# Designing a minibinder against a Bacillota oxidoreductase domain

The target is a pyruvate/ketoisovalerate oxidoreductase catalytic domain-containing protein from Bacillota.

Target sequence: MLEMRIHGRGGQGVVTLAELLAKTALKAGQEAQTLPFFGVERRGAAVKAAVRFDSRPIKVRSLSYQPDILVLMHENLLSIGLDDGYAPDAFIVANGENPLPVSQKHWLVDAVGIAVRNDLVYGGEPFINVPMLGALSRILDLPFSLVEETIQEQWSGPKAVPNIAAAKEAYEAVRQIEGGGSHA

Starting minibinder: MRLIRFENYISIVEFVEAEVLAEIERHGGDAEAALRAKPDIRFIDSSGRYYRLAFEDGWIVVEPAPPDQ

Backbone model:
């Protein structure tokens, strides 16, 4: 079983991201489970989601205490995400452009820039959930055609077009940063 | 018990996110107090699946529920 915990704040699309990612994995023939949870951390209300993947039915339905993948909807959630716990060989996926100051292996995608370039801005806020879906799907080795199908089921007609473009840009742009003692 | 109908699970949890986060703020960050202040609510999606709010280890969760109490 592969376990992911997504960290965000209200309005960042954490729950939608988790559900769409699980749907994409289901289309790929995997078993998947989501568990959204809401609470408080430093500086206010928090939204998190556990996402689990396996070849076999998932019977666990607990909060995510030691994820294999830690997803940060914003890089300023790093200390909170690490303090919540993670598996020994966990890696990080973050919305951002700059390498994180960590020893762990991590992946970066500029989800804000991608959202802006693809007109996914509503009320002045870039909606980063779909760029993050694209990036995570690449990392999980999910075919982009299944990401596209998932998006088409969620947004009808012309609304799907900018979401597919944003997911594809992120799928292609997400990049890995090697861990292990960098001072960057 | 109150029952609220939505098109799908994503719509349920988006509604819950908005309502629950506002309630947590009104209770100074006390998620358990925020949950207790909400009436006993159930949600149903267009597939006929039921959901409820629960409290687990300091967090409010959305979980499957049976149609009956």
């Amino acid at each position: 079983m592969l376990e992911m915990r997504i960290h965000g704040r209200g309005g960042q699309g954490v729950v939608t991201l988790a559900e769409l990612l699980a749907k994409t994995a289901l289309k790929a023939g995997q078993e998947a489970q989501t568990l959204p949870f809401f609470g408080v951390e430093r500086r206010g209300a928090a939204v998190k989601a556990a996402v689990r993947f396996d070849s076999r039915p998932i019977k666990v339905r607990s909060l995510s205490y030691q994820p294999d993948i830690l997803v940060l909807m914003h890089e300023n959630l790093l200390s909170i995400g690490l303090d919540d716990g993670y598996a020994p060989d966990a890696f990080i996926v973050a919305n951002g452009e700059n390498p994180l100051p960590v020893s762990q292996k991590h992946w970066l995608v500029d989800a804000v820039g991608i959202a802006v370039r693809n007109d996914l801005v509503y009320g002045g806020e870039p909606f980063i959930n779909v760029p993050m879906l694209g990036a995570l799907s690449r990392i999980l080795d999910l075919p982009f055609s299944l990401v596209e199908e998932t998006i088409q089921e969620q947004w009808s007609g012309p609304k799907a077009v900018p979401n597919i473009a944003a997911a594809k840009e992120a799928y292609e742009a997400v990049r890995q940063i090697e861990g292990g003692g960098s001072h960057a | 018990m109150r029952l609220i109908r939505f098109e799908n699970y994503i719509s349920i949890v988006e509604f819950v996110e908005a309502e629950v986060l506002a309630e947590i703020e009104r209770h100074g960050g006390d998620a358990e107090a925020a949950l207790r202040a909400k009436p006993d609510i159930r949600f149903i999606d267009s597939s006929g699946r039921y959901y409820r709010l629960a409290f687990e280890d300091g967090w409010i969760v959305v979980e499957p529920a049976p149609p009956d109490q």

All structures and outcomes here are computed predictions, untested by experiment.

## 1. I60W and P64Y

The mutant with I60W and P64Y, both in binder strand 4, is predicted to bind far worse than the starting design, which remains the running best. Originally, binder I60 makes a backbone-to-backbone hydrogen bond with target F38, and P64 rests against target R61. The mutant cannot be placed reliably on the target. Bulky rings may disturb this strand pairing, though either change could be responsible.

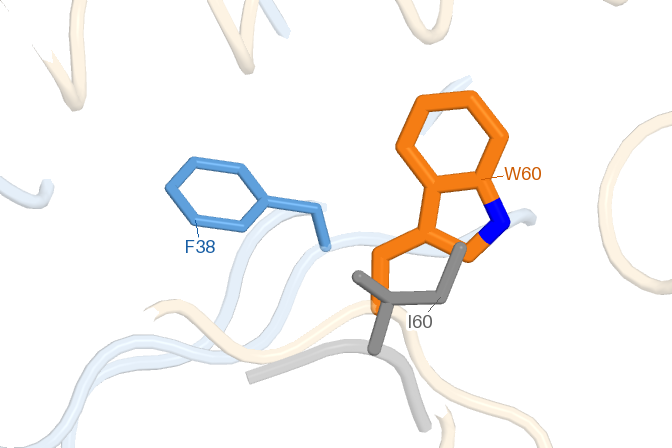
I60W beside target F38, with the old side chain in gray, the new one in orange and the target in blue. Only one of the repeated predictions is pictured each time, with dashes for its possible hydrogen bonds; the discussion ignores those that don't recur across predictions.

## 2. L21Y and I60M

With L21Y in helix 1 and I60M in strand 4, predicted affinity falls sharply, and both are dropped. In the running best, L21 lies against target A45 and V47. Tyrosine may be too large for this patch of small nonpolar residues, or methionine may support the strand less well. No dependable bound structure emerges to distinguish these ideas.

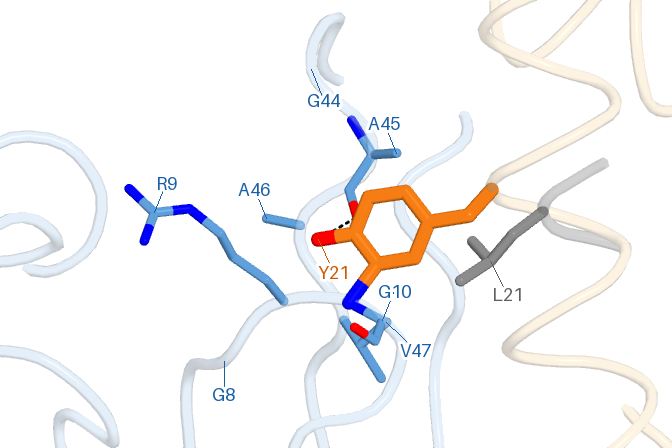
L21Y with target G10, A45, V47 and their neighbors.

## 3. E17F and D57I

Combining E17F in helix 1 with the loop change D57I is predicted to be very harmful, so the starting design stays. Binder E17 hydrogen-bonds to the backbone of target G11 while touching target F38 and V47, and binder D57 hydrogen-bonds to target Y65. Neither new side chain can form such bonds, which may explain why the mutant's binding mode is uncertain.

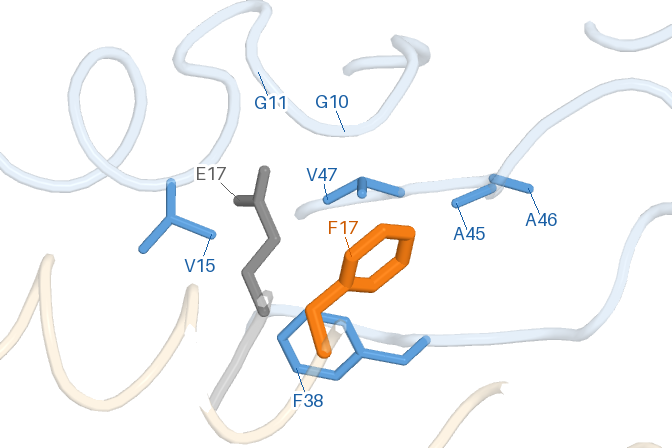
E17F among target residues including G11, F38 and V47.

## 4. Y9H and I24L

The predicted effect of Y9H and I24L, both in helix 1, is strongly negative, and neither is kept. Before the changes, Y9 leans on target E19, and I24 covers target G39 and V40. Afterward, there is no trustworthy model of the complex. Histidine offers a smaller ring and leucine branches differently, but the old contacts do not account for so large a loss.

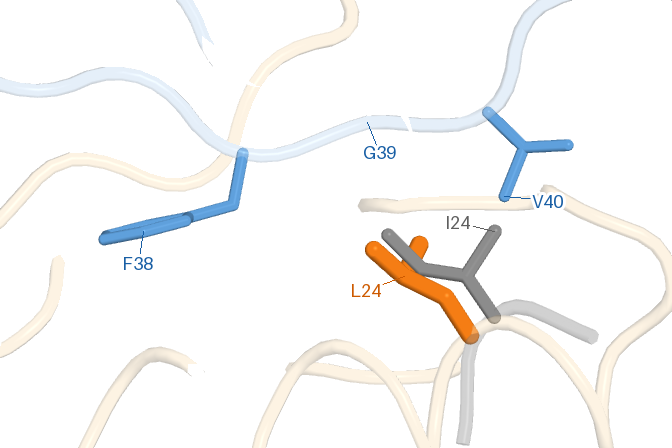
I24L next to target F38, G39 and V40.

## 5. Y9R and V62W

Y9R in helix 1 and V62W in strand 4 give a mutant that is predicted to bind worse and is set aside. Binder R9 keeps the tyrosine's contact with target E19, adding a salt bridge to it and a hydrogen bond to target T34. Where V62 only grazes the target, W62 meets target P36 and has a backbone hydrogen bond to target R61. Elsewhere, binder I10 gains target L20, and binder L21 loses target A45. These mostly favorable-looking contacts do not explain the decline.

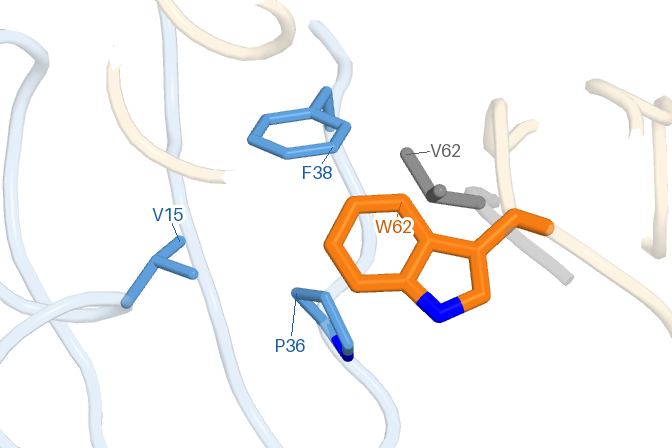
V62W with target V15, P36 and F38.

## 6. E7K and V13L

Predicted affinity rises with the loop change E7K and the helix 1 change V13L, making this mutant the running best. Binder L13 retains valine's contacts with target V15 and P36 and also reaches target E19, while binder I10 picks up target L20. The longer nonpolar side chain plausibly fills this space better. Binder position 7 has no lasting contact in either form, but its charge reversal could still contribute.

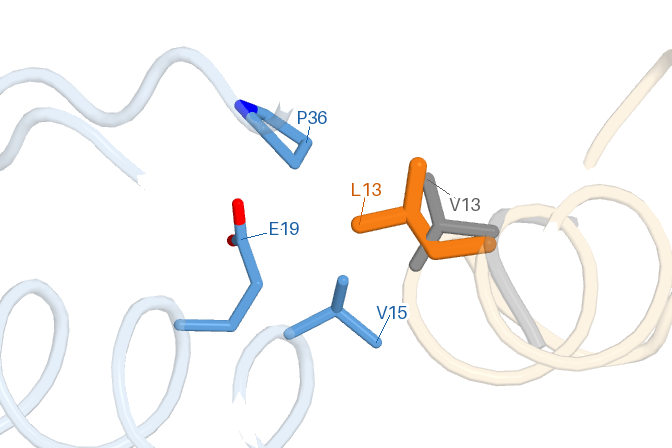
V13L with target V15, E19 and P36.

## 7. L21Q and V61T

Together, L21Q in helix 1 and V61T in strand 4 leave predicted affinity about the same, and the running best stands. Binder Q21 keeps target A45 but trades leucine's contact with target V47 for hydrogen bonds to the target backbone at G39 and A46. Binder T61 stays against target F37, loses target L35 and hydrogen-bonds to the backbone of target P36. Binder E56 and W59 stop packing against target L63, although E56 now bonds to its backbone and touches target F37 and S62. Polar gains may offset packing losses.

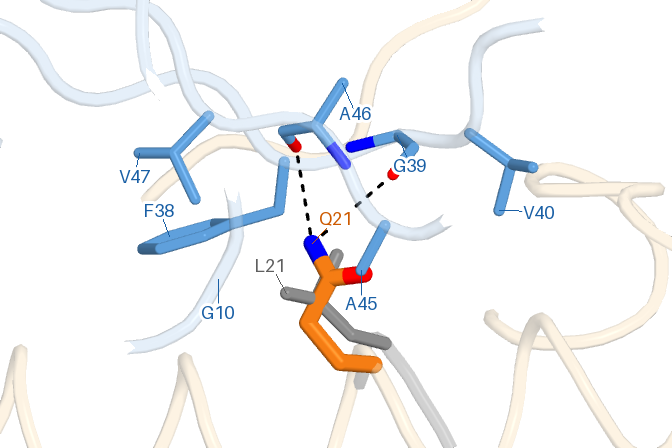
L21Q amid target residues including G39, A45, A46 and V47.

## 8. I24M and D57Y

The mutant carrying I24M in helix 1 and D57Y in a loop is predicted to bind much worse, and it is discarded. Binder M24 touches target G39 and V40, whereas I24 in the running best touches only G39. Binder Y57 gives up aspartate's hydrogen bond to target Y65 and merely brushes the surface, and binder E56 loses target L63. The loop is the likelier source of trouble, though methionine is not cleared.

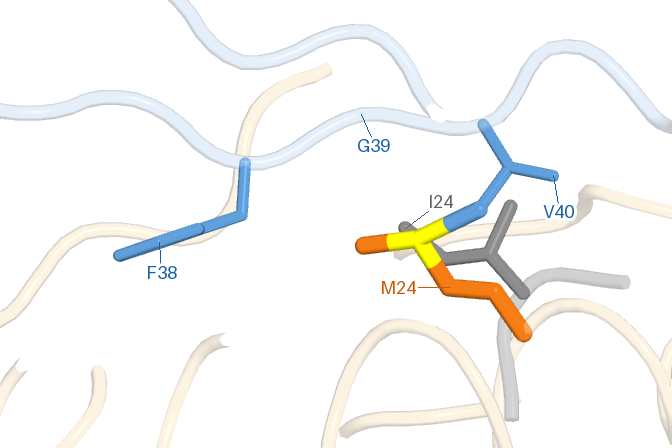
I24M alongside target F38, G39 and V40.

## 9. E56N and I60E

E56N in strand 3 and I60E in strand 4 have a strongly negative predicted effect and go no further. In the running best, E56 touches target L63, and I60 pairs with the backbone of target F38. The mutant has no well-defined position on the target. A charge beside the paired strands may be costly to shield from water, but its effect cannot be separated from that of E56N.

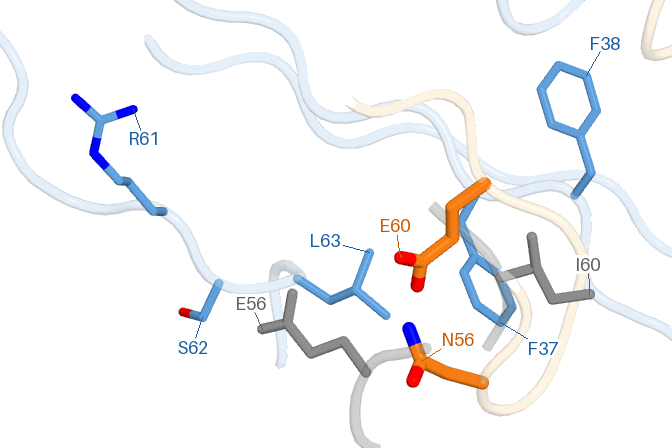
I60E and E56N with target F37, F38, R61, S62 and L63.

## 10. I24L and W59I

Predicted affinity falls steeply when I24L in helix 1 is paired with W59I in strand 4, so the running best is unchanged. Binder I24 touches target G39, while W59 spreads across target F37, F38, G39, E41, A46, K48 and L63. Isoleucine is unlikely to replace the broad face of an indole ring. That could be why no convincing complex is modelled, although I24L may share the blame.

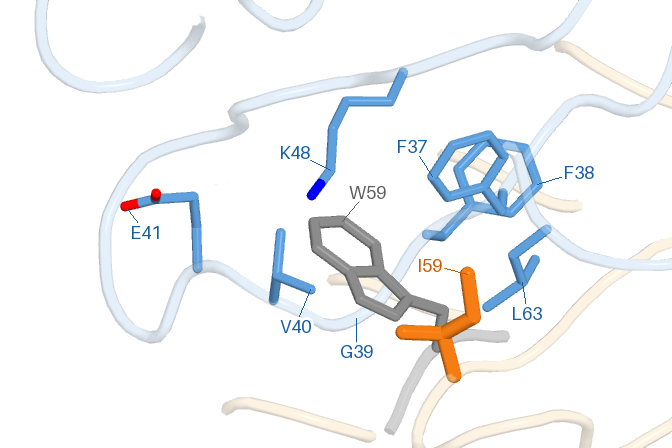
W59I with target residues including F37, F38, K48 and L63.

## 11. K38I and E63R

The loop change K38I and the strand 4 change E63R are jointly predicted to be helpful, and both enter the running best. Binder E63 has no persistent partner, but R63 lies against target L35 and hydrogen-bonds to the backbone of target R61. Binder E56 meanwhile loses its packing with target L63. Arginine's reach and hydrogen-bond donors offer a plausible explanation. Binder position 38 makes no regular target contact before or after, though an indirect effect is possible.

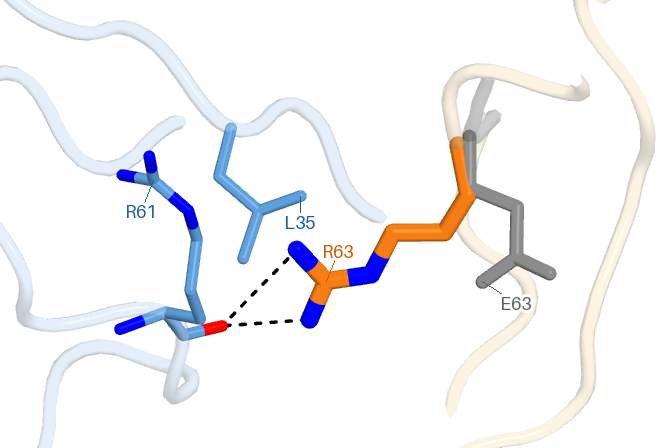
E63R beside target L35 and R61.

## 12. L13R and I60V

With L13R in helix 1 and I60V in strand 4, the binder is predicted to bind far worse, and neither change is retained. Binder L13 sits against target V15, E19 and P36, and I60 pairs with target F38. The mutant's contacts cannot be reliably assigned. Despite the nearby glutamate, arginine may suit this largely nonpolar spot poorly. Trimming I60 may also matter, since every mutant so far that replaces it lacks a clear binding mode.

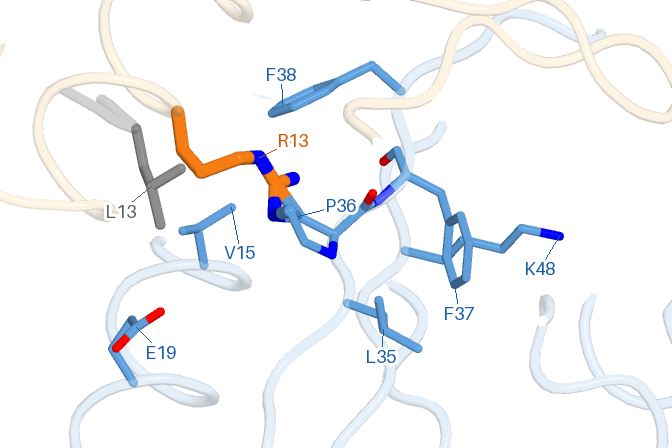
L13R among target residues including V15, E19 and P36.

## 13. V20E and E56D

V20E in helix 1 together with E56D in strand 3 is predicted to be very harmful, and the pair is dropped. Binder V20 rests on the ring of target F38, whereas E56 now only skims target L63. The mutant yields no reliable bound arrangement. Pressing a carboxylate against the aromatic ring seems a likelier cause than shortening a marginal side chain.

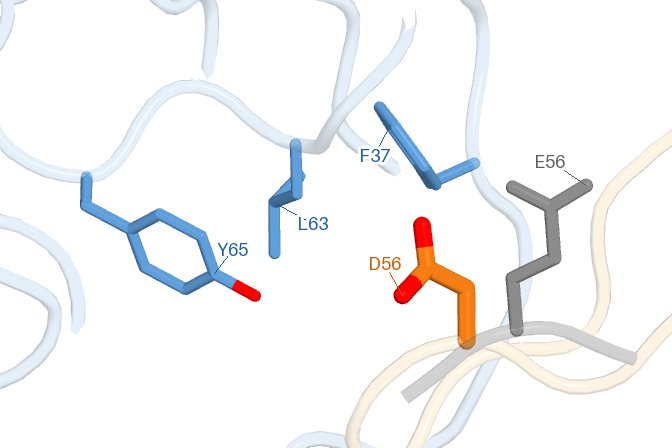
E56D near target F37, L63 and Y65.

## 14. I10K and V61T

Predicted affinity falls with I10K in helix 1 and V61T in strand 4, leaving the running best in place. Binder K10 keeps target E19 but loses isoleucine's nonpolar contact with target L20. Binder T61 keeps target F37 and again bonds to the backbone of target P36, while binder Y9 and E56 gain bonds to the target backbone at T34 and L63. However, binder L21, W59 and R63 lose target V47, L63 and L35, respectively. The lost packing may outweigh the added hydrogen bonds.

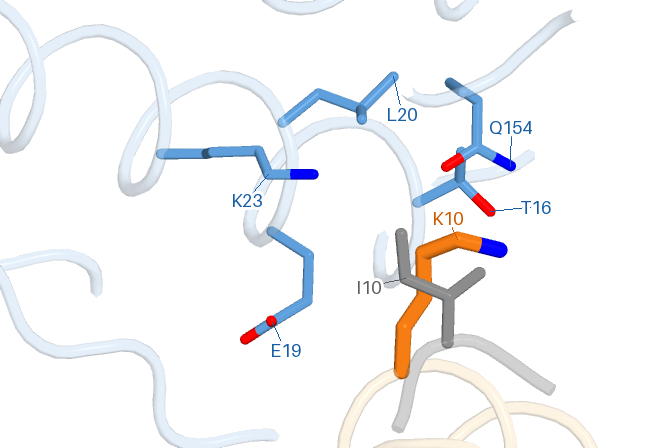
I10K with target T16, E19, L20, K23 and Q154.

## 15. I10K and I24L

The helix 1 changes I10K and I24L have a large negative predicted effect and are not carried forward. Binder K10 touches target T16 and E19 but again lacks target L20, and binder E14 loses its hydrogen bond to target T16. Binder L24 meets target G39 as isoleucine does, and binder L21 gains target G10. The losses cluster around the lysine, suggesting that this target helix prefers a nonpolar partner there.

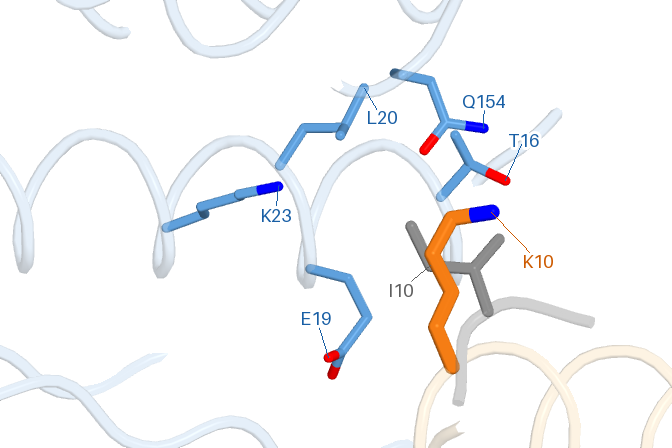
I10K and target residues including T16, E19 and L20.

## 16. I24L and V61T

I24L in helix 1 with V61T in strand 4 is predicted to be harmless but no improvement, so the running best stays. Binder L24 adds target V40 to its contact with target G39, and T61 keeps target F37 while bonding to the backbone of target P36. Binder V62 also gains that proline. Against this, binder W59 loses target L63, and binder R63 leaves target L35 and approaches the like-charged target R61. Leucine thus appears tolerable at position 24, though threonine could be masking a cost.

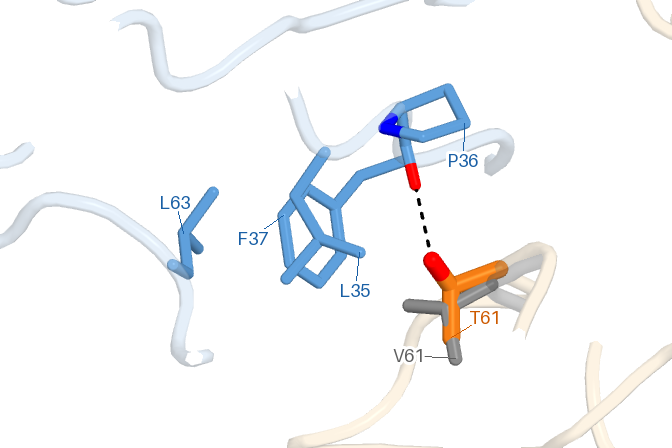
V61T with target L35, P36, F37 and L63.

## 17. L21A and D57E

The mutant with L21A in helix 1 and D57E in a loop is predicted to bind much worse and is not kept. Binder L21 reaches target V47, but A21 only just meets target A45. Binder E57 preserves the hydrogen bond to target Y65 and adds contact with target L63, while binder E17 and I24 gain target G10 and V40, respectively. Since the loop's bond survives, lost nonpolar bulk at position 21 is the more likely cause.

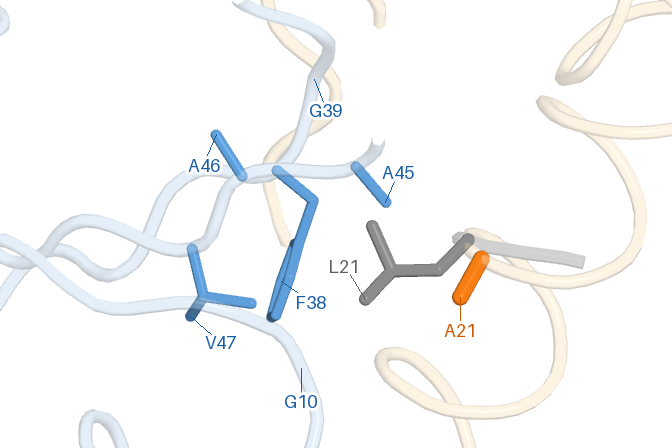
L21A with target G10, A45, V47 and surrounding residues.

## 18. M1H and V61T

With M1H at the binder's N-terminus and V61T in strand 4, predicted affinity rises, and the mutant becomes the running best. Neither residue at position 1 has a stable target contact. Threonine, close to valine in shape, keeps target F37 and adds the hydrogen bond to the backbone of target P36. Binder V62 gains that proline too, while binder R63 loses target L35. The new bond may be a benefit that companion changes offset in earlier mutants, but V61T is never tested alone.

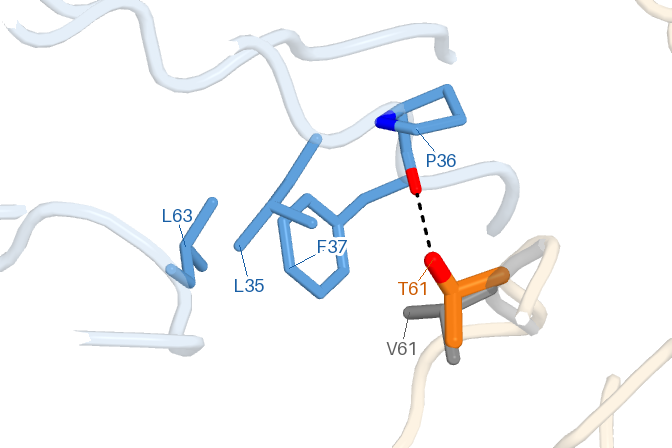
V61T beside target L35, P36, F37 and L63.

## The final design

Mutant 18 is the overall best. It carries M1H, E7K, V13L, K38I, V61T and E63R, has a confidently modelled interface, and is predicted to bind far better than the starting design.

Final sequence: HRLIRFKNYISILEFVEAEVLAEIERHGGDAEAALRAIPDIRFIDSSGRYYRLAFEDGWITVRPAPPDQ

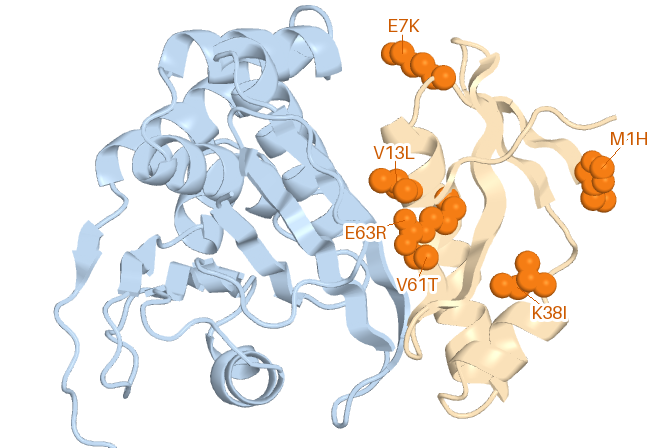
The final complex, with the target in pale blue, the binder in pale orange and the side chains that differ from the start as orange spheres.

## What this target wants from a binder

The predictions favor a helix and a strand that together enclose the target strand around F38. Because the changes come in pairs, preferences at single positions are inferences.

On binder helix 1, they favor aliphatic side chains matched to the available space: I10 against target L20, L13 against target V15 and P36, V16 and V20 on target F38, L21 against target A45 and V47, and I24 over target G39. Binder E14 and E17 supply hydrogen-bond acceptors for target T16 and the backbone of target G11, and binder Y9 rests on target E19.

On binder strand 4, they favor the broad aromatic ring of W59, isoleucine at position 60 where the backbones pair, and side chains that can hydrogen-bond to the target backbone: compact T61 for target P36 and long R63 for target R61. In the preceding loop, binder D57 provides a carboxylate for target Y65.

The predictions disfavor mutants that replace I60, shrink W59, put alanine or tyrosine at position 21, introduce charge at positions 10, 13 or 20, or remove the carboxylates at 17 and 57. Extra hydrogen bonds or salt bridges do not guarantee higher predicted affinity, and new polar contacts look most useful when the central nonpolar packing is preserved.